# A minibinder at the surface of thiazole synthase

The binder covers a surface of *Clostridioides difficile* thiazole synthase built from helices, strands and loops. Leucine, isoleucine and methionine side chains form a nonpolar patch, accompanied by basic residues and exposed backbone.

Target sequence: MDKLVLGGHEFNSRLLVGTGKYGSNNILPEVIKESGSEIITMALRRVDLDNKQENILTYIPKEMTILPNTSGATNAEEAVRIARISRKMGCGDFIKIEVISDTRYLLPDNEETIKATKILADEGFIVLPYMTPDLYAGRRLIEANAAAVMPLGAPIGSNRGLQMKEMIRIMIDELDIPIIVDAGIGKPSQAMEAMEMGADAVLVNTAIASAGDPVQMARAFKLAVEGGREAYIAKTGNVSEFANASSPLTGFLGNL

Starting binder, 63 residues: MSEAEEMILTAIELAEEENDPEWLKFILRFMYARAKRDGNDEAVEFIREKFENYGFDVEELDR

Modelled complex:
């Protein structure tokens, strides 16, 4: 069975969803169901919780894996403190590291992210670091015992599609670790594109939450992720056997 | 003291180091919701007591 494996935990879905930007949390149970998602992110150090008067947890099915994030942290020490609190709150061992000191482009700080990852992995966390796509940062995160890496597809909130796709492709090709593309996916075709490239999963929040019909959009993203994964598997299965006789001219010209 | 109560006190101690009452309130509300989901009545009552002791409105726990 084709499973996504994070820190020894198996998942059938390759779509991660979030809790932010919903006008009403009442829609979350149906959105989650139609997304097929098994993993949902939430900010623990609330920086922007529009529905402060409601307990968000009551809208999340018990079987979901909670992926708390360290939103609001500007350095490794702050991220580590947020993560330790999340585990004592009962959120489990999963943690998404977000260390962002940049207020203009909201780009994560890879050096601080690597520091936080090492500390938390040593404390038994299943760490999913949000990072700017960079092959060498990915290698450092593997050395730090990350369970996956989460390269941004484009700066948070830009909705510009997979602007970083060539750097992400390098990471997919070179790193032996799950790749979860996060941020910048504004529509299902972009999620499908990420999966076709060989990403192991995608995280989508705003594109679902702000849609005219979030429930229907969640289903559309589920289908796109499943289709992209299937296309990737079909493409890589017997490509060398299929292409050996039919592609030498293209390869030859490209080398010139 | 139960294991759940020890976890709650530890979370409170860590959160107090941050000196952010609104974050502490969020943490207690979150843990309350989990305790209710788990059917842990002892933890539910413990969290209500702590919430009130910090001067927060206990009706917020059930919203």
């Amino acid at each position: 069975m084709d499973k996504l494996v994070l820190g020894g935990h198996e998942f059938n879905s390759r779509l991660l969803v979030g809790t932010g930007k919903y006008g009403s949390n009442n829609i979350l149970p149906e959105v989650i169901k139609e997304s097929g998602s098994e993993i949902i992110t939430m900010a623990l150090r609330r920086v922007d919780l529009d529905n402060k008067q409601e307990n968000i947890l009551t809208y999340i099915p018990k079987e979901m894996t909670i992926l708390p994030n360290t939103s609001g942290a500007t350095n490794a020490e702050e991220a580590v403190r947020i993560a330790r609190i999340s585990r004592k709150m009962g959120c489990g061992d999963f943690i998404k590291i977000e260390v962002i000191s940049d207020t203009r482009y909201l780009l994560p700080d890879n050096e601080e992210t690597i520091k936080a990852t090492k500390i938390l992995a040593d404390e038994g966390f299943i760490v999913l670091p949000y990072m700017t796509p960079d092959l060498y940062a990915g290698r450092r995160l593997i050395e730090a015992n990350a369970a996956a890496v989460m390269p941004l597809g484009a700066p948070i909130g830009s909705n510009r599609g997979l602007q970083m796709k060539e750097m992400i492709r390098i990471m997919i090709d070179e790193l032996d670790i799950p790749i979860i593309v996060d941020a910048g996916i504004g529509k299902p075709s972009q999620a499908m594109e990420a999966m076709e490239m060989g990403a192991d999963a995608v995280l989508v929040n705003t594109a679902i939450a702000s849609a005219g019909d979030p429930v229907q959009m969640a289903r559309a993203f589920k289908l796109a992720v499943e289709g992209g994964r299937e296309a990737y598997i079909a493409k890589t299965g017997n490509v060398s056997e299929f292409a050996n006789a039919s592609s030498p001219l293209t390869g030859f010209l490209g080398n010139l | 003291m139960s294991e759940a109560e020890e976890m709650i006190l530890t979370a409170i101690e860590l959160a107090e180091e941050e000196n952010d009452p609104e974050w502490l309130k969020f943490i207690l509300r979150f843990m309350y919701a989990r305790a209710k989901r788990d059917g842990n009545d002892e933890a539910v009552e413990f969290i209500r007591e702590k919430f009130e002791n910090y001067g927060f409105d206990v009706e917020e726990l059930d919203r």

All structures and binding effects described here are computed, not measured. Each variant is made from, and compared with, the best design so far, called the reference.

## 1. Positions 18 and 26

With tryptophan in place of Glu18 and methionine in place of Phe26, the complex is predicted to be far weaker. In the binder's first helix, Glu18 forms salt bridges with target Arg45 and Arg81. Tryptophan lies against target Arg45 and Ile82 but offers no charge, while Met26 preserves the contact with target Leu44. The lost bridges are the likelier cause.

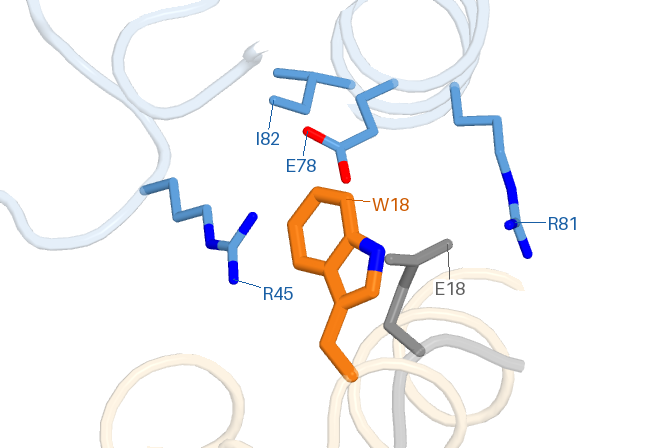
Tryptophan in place of Glu18 near target Arg45, Arg81 and Ile82, with the old side chain gray, the new orange and target residues blue. Only one of the repeated predictions is pictured each time, with dashes for its possible hydrogen bonds; the discussion ignores those that don't recur across predictions.

## 2. Position 29

With lysine in place of Arg29, modelled binding appears essentially unaffected. This second-helix arginine only grazes the target, whereas lysine makes hydrogen bonds with target Gln53 and Asn55. These bring no evident advantage, and arginine stays.

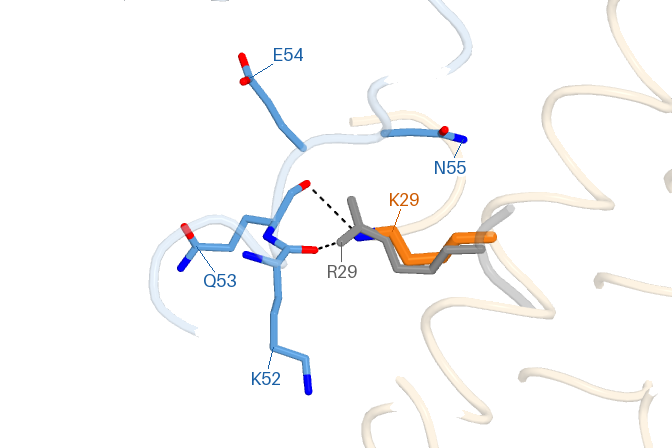
Lysine in place of Arg29, beside target Gln53 and Asn55.

## 3. Positions 18 and 20

Alanine in place of Glu18, with glutamate in place of Asp20, is expected to lose heavily against the reference. Loop position 20 keeps its salt bridge to target Arg45, but alanine forfeits both bridges from position 18, again suggesting that this carboxylate matters.

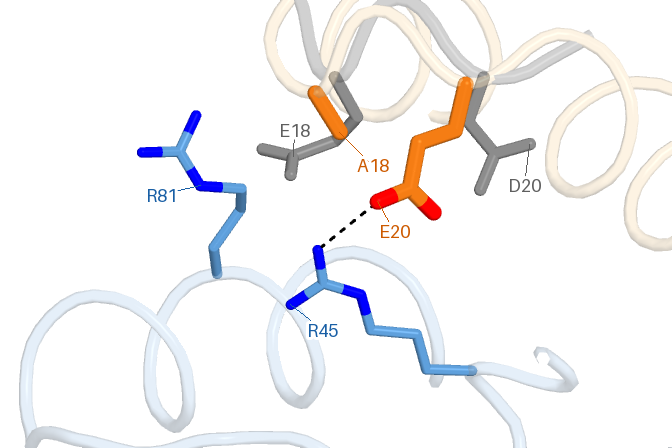
Alanine in place of Glu18 and glutamate in place of Asp20, with target Arg45 and Arg81.

## 4. Position 30

Introducing tyrosine in place of Phe30 raises predicted affinity. Either ring reaches from the second helix to target Met42, Leu57, Met89 and Cys91. Binder Arg29 gains a backbone hydrogen bond to target Asn55, but the contacts reveal no direct role for the added hydroxyl. This variant becomes the reference.

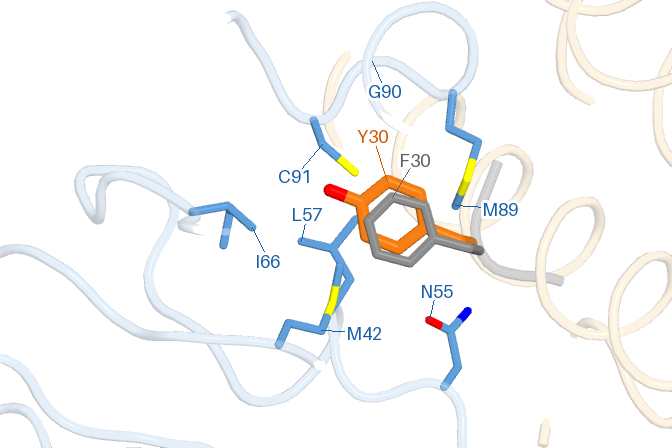
Tyrosine in place of Phe30, among target Met42, Leu57, Met89 and Cys91.

## 5. Positions 15, 20 and 34

With leucine in place of Ala15, asparagine in place of Asp20 and lysine in place of Arg34, predicted recognition is poorer. Leucine gains contact with target Ile85 as binder Ile27 loses it. Asparagine gives up the salt bridge to target Arg45, and lysine the hydrogen bond to target Gly90. Their separate costs are unresolved.

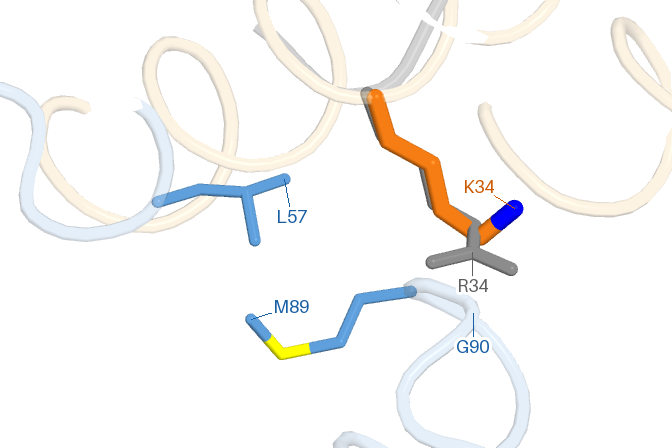
Lysine in place of Arg34, near target Leu57 and Gly90.

## 6. Positions 14, 27 and 30

Tyrosine in place of Leu14, valine in place of Ile27 and asparagine in place of Tyr30: computed binding deteriorates sharply. No reliable arrangement of the complex emerges. The original residues cover nonpolar target side chains, including Leu57, Ile85 and Met89, so disrupted packing is plausible.

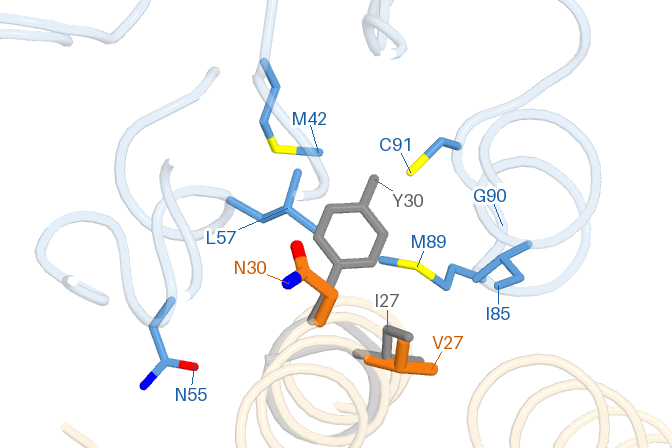
Asparagine in place of Tyr30 and valine in place of Ile27, with target Leu57, Ile85 and Met89.

## 7. Positions 23 and 34

The variant with leucine in place of Trp23 and lysine in place of Arg34 is predicted to bind more tightly. Leucine still meets target Leu44 and Arg45 but leaves Ile82 and Ile85, and hydrogen bonds to the target backbone at Leu44 and Gly90 disappear. Binder Phe26, however, now reaches target Met42, Ile56 and Met89. Better burial of this ring may outweigh the losses. Both substitutions are carried forward.

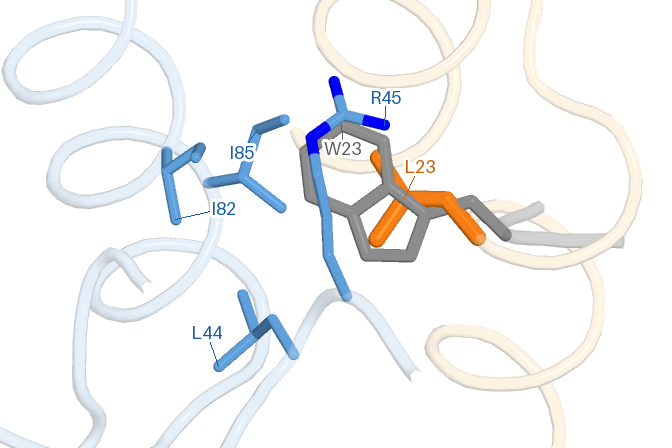
Leucine in place of Trp23, near target Leu44, Arg45, Ile82 and Ile85.

## 8. Positions 20 and 60

With alanine in place of Asp20 and aspartate in place of Glu60, modelled binding appears diminished. Glu60, in the binder's fourth helix, gives up only a marginal contact with target Gln53. The lost salt bridge from position 20 to target Arg45 is the more plausible explanation.

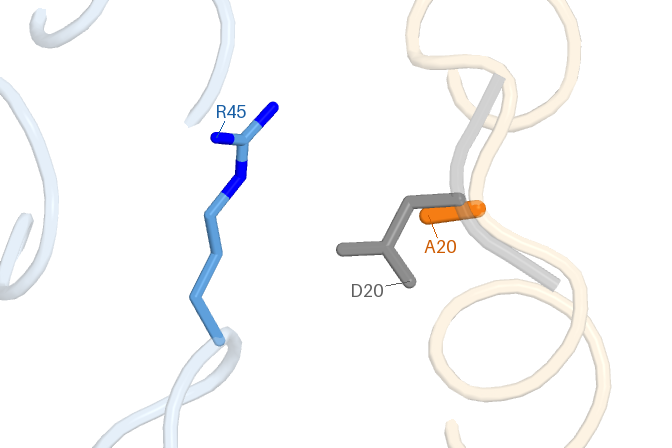
Alanine in place of Asp20, beside target Arg45.

## 9. Positions 33, 37 and 63

Glutamate in place of Ala33, proline in place of Arg37 and glycine in place of Arg63 together are expected to lose on binding. Glutamate trades target Leu57 for Asn55 and Thr58, and glycine drops faint terminal contacts. Proline removes hydrogen bonds to the target backbone at Leu57 and Ile60, and may also distort the second helix.

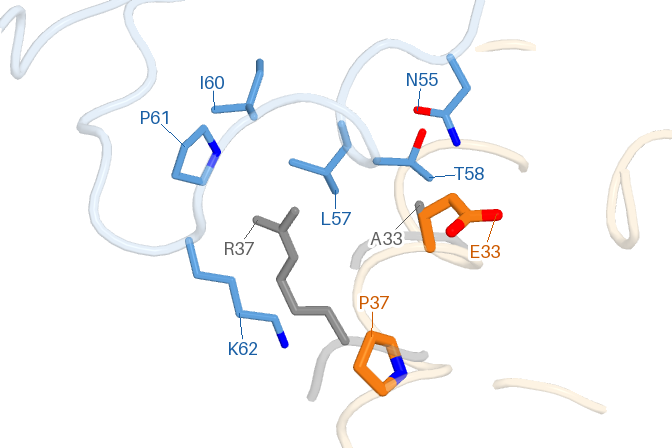
Proline in place of Arg37 and glutamate in place of Ala33, near target Asn55, Thr58 and Lys62.

## 10. Positions 18, 37 and 38

With alanine in place of Glu18, valine in place of Arg37 and asparagine in place of Asp38, predicted recognition is far poorer. The binder's placement becomes uncertain. Its Asp38 has no persistent target contact to lose, which points toward the removal of the polar anchors at 18 and 37.

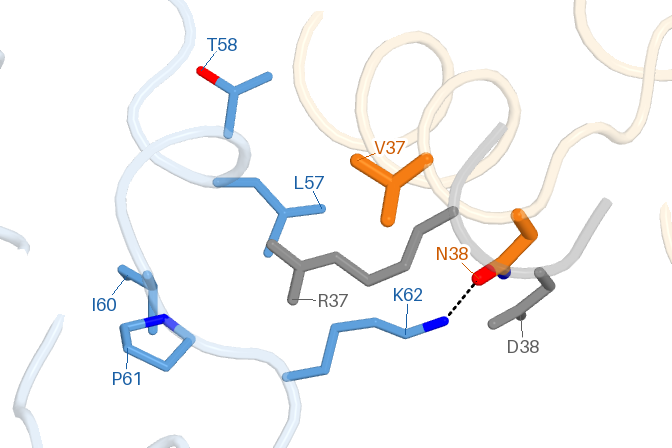
Valine in place of Arg37 and asparagine in place of Asp38, with target Leu57, Ile60 and Lys62.

## 11. Position 37

Glutamate in place of Arg37: computed binding deteriorates. Contact with target Lys62 survives, but a carboxylate cannot donate arginine's hydrogen bonds to the backbone carbonyls of target Leu57 and Ile60. Binder Leu14, Phe26 and Lys34 also lose contacts, suggesting that arginine helps seat the wider interface.

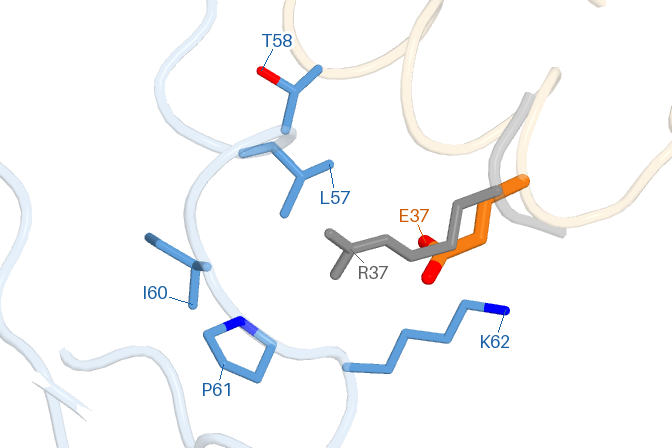
Glutamate in place of Arg37, near target Leu57, Ile60 and Lys62.

## 12. Positions 23 and 29

The variant with phenylalanine in place of Leu23 and lysine in place of Arg29 is predicted to bind about as tightly as the reference. Phenylalanine adds contact with target Ile85, while binder Phe26 loses target Met89. Lysine preserves the hydrogen bonds but packs less. Gains and losses may cancel, and neither substitution is kept.

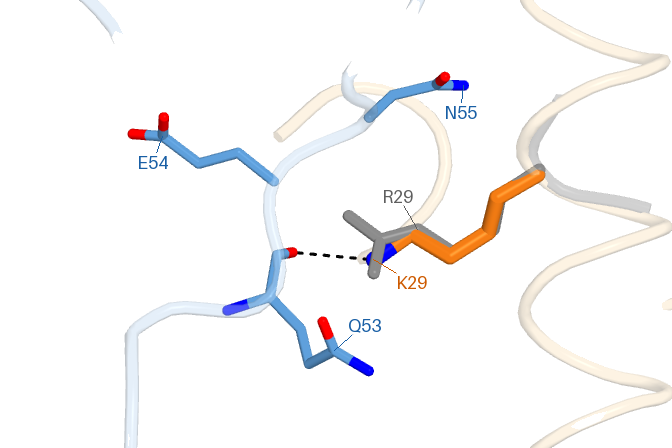
Lysine in place of Arg29, with target Gln53, Glu54 and Asn55.

## 13. Positions 29, 30 and 37

With serine in place of Arg29, isoleucine in place of Tyr30 and leucine in place of Arg37, modelled binding appears greatly diminished. The new contacts cannot be assigned reliably. The second helix probably suffers from losing an aromatic ring together with two arginines that bond to target backbone.

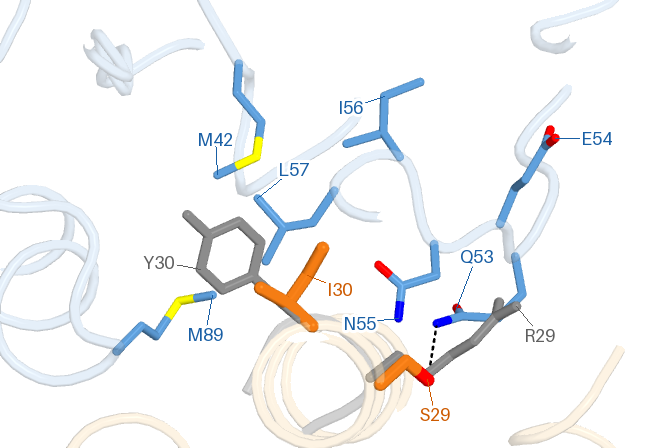
Isoleucine in place of Tyr30 and serine in place of Arg29, near target Met42, Gln53 and Leu57.

## 14. Position 7

Against the reference, asparagine in place of Met7 is expected to tie on binding. This first-helix position exchanges packing against target Lys88 for a hydrogen bond to it. Lysine, with its hydrocarbon stem and charged tip, seems to accept either. Methionine stays.

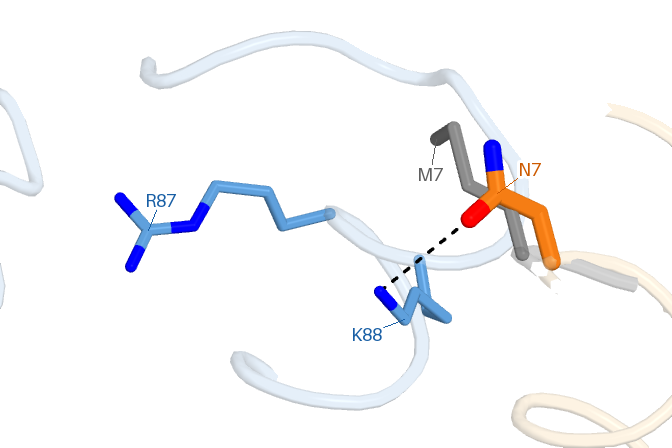
Asparagine in place of Met7, beside target Arg87 and Lys88.

## 15. Positions 20, 29 and 30

Introducing alanine in place of Asp20, tryptophan in place of Arg29 and alanine in place of Tyr30 sharply lowers predicted affinity. No trustworthy binding geometry results. Losing both a charge partner for target Arg45 and the ring covering target Met42 and Leu57 could contribute, as could tryptophan's bulk.

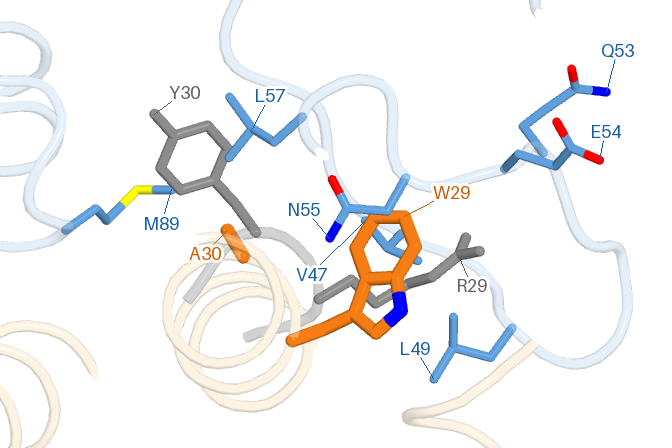
Tryptophan in place of Arg29 and alanine in place of Tyr30, with target Gln53, Leu57 and Met89.

## 16. Positions 14, 27 and 63

With methionine in place of Leu14, alanine in place of Ile27 and glutamine in place of Arg63, predicted recognition improves. Methionine retains leucine's contacts with target Arg84, Ile85 and Lys88. Alanine releases target Ile85 but keeps Met89, and the terminal glutamine turns a glancing contact with target Asn55 into a hydrogen bond between backbones. No single substitution can be credited, and all three enter the reference.

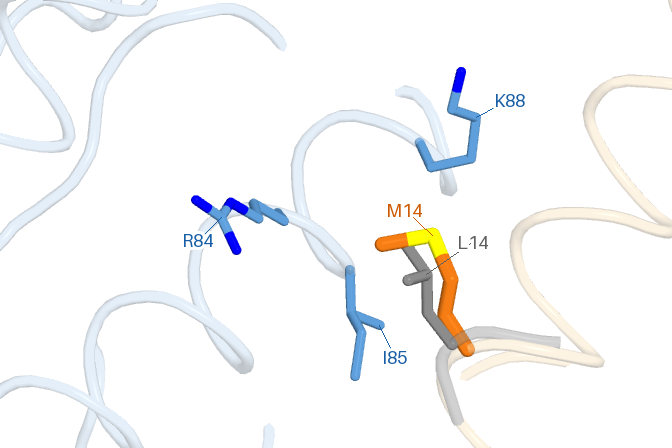
Methionine in place of Leu14, near target Arg84, Ile85 and Lys88.

## 17. Position 18

Lysine in place of Glu18: computed binding deteriorates severely. Lysine still touches target Arg81, but the salt bridges to Arg45 and Arg81 vanish, and binder Ala11 and Phe26 lose some packing. This isolated charge reversal supports the inference that the target's arginine pair favors an acidic partner.

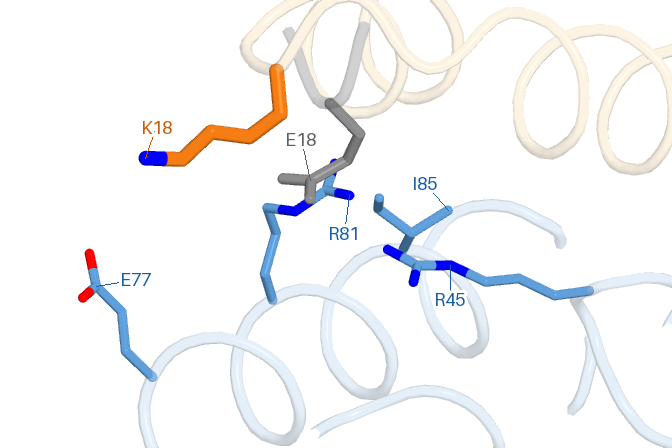
Lysine in place of Glu18, beside target Arg45 and Arg81.

## 18. Positions 11, 20 and 61

With arginine in place of Ala11, asparagine in place of Asp20 and proline in place of Leu61, the complex is predicted to be far weaker. Its geometry is uncertain, so explanations are tentative. Arginine may crowd target Lys88 and Met89, asparagine lacks the charge to pair with target Arg45, and proline may disturb the backbone hydrogen bond to target Asn55.

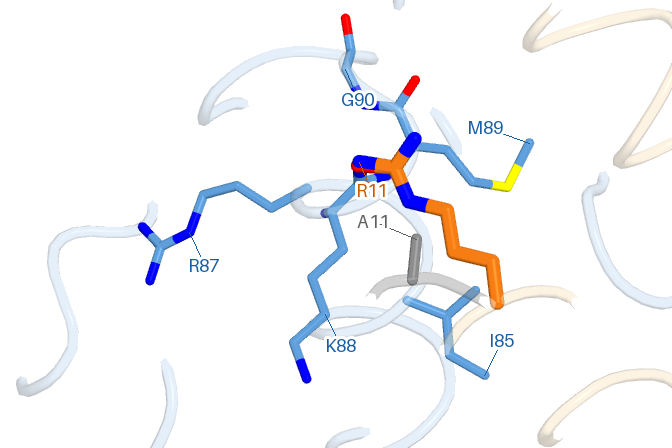
Arginine in place of Ala11, near target Lys88 and Met89.

## What the surface favors

Variant 16 is the best overall, with predicted binding far better than that of the starting design. It carries Met14, Leu23, Ala27, Tyr30, Lys34 and Gln63.

Final sequence: MSEAEEMILTAIEMAEEENDPELLKFALRYMYAKAKRDGNDEAVEFIREKFENYGFDVEELDQ

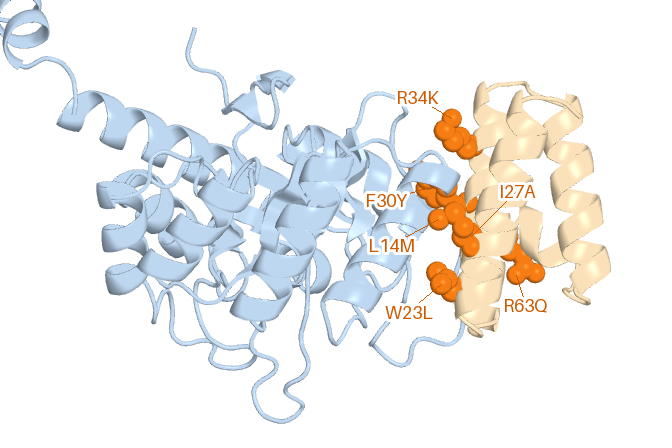
The final complex, with the target pale blue, the binder pale orange and side chains that differ from the start as orange spheres.

The predictions favor a nonpolar center held by polar anchors. Aromatic rings at binder positions 26 and 30, preferably tyrosine at 30, cover the patch around target Met42 and Met89. Acidic residues at binder positions 18 and 20 pair with target Arg45, with position 18 also engaging Arg81, while binder Arg37 donates hydrogen bonds to the target backbone at Leu57 and Ile60.

Binder positions 7, 23 and 29 allow some latitude, and smaller nonpolar residues at 23 and 27 occur in favorable combinations. The changes to avoid are neutralizing or reversing the anchoring charges and, judging only from combined substitutions, removing the ring at 30 or placing proline in the contacting helices.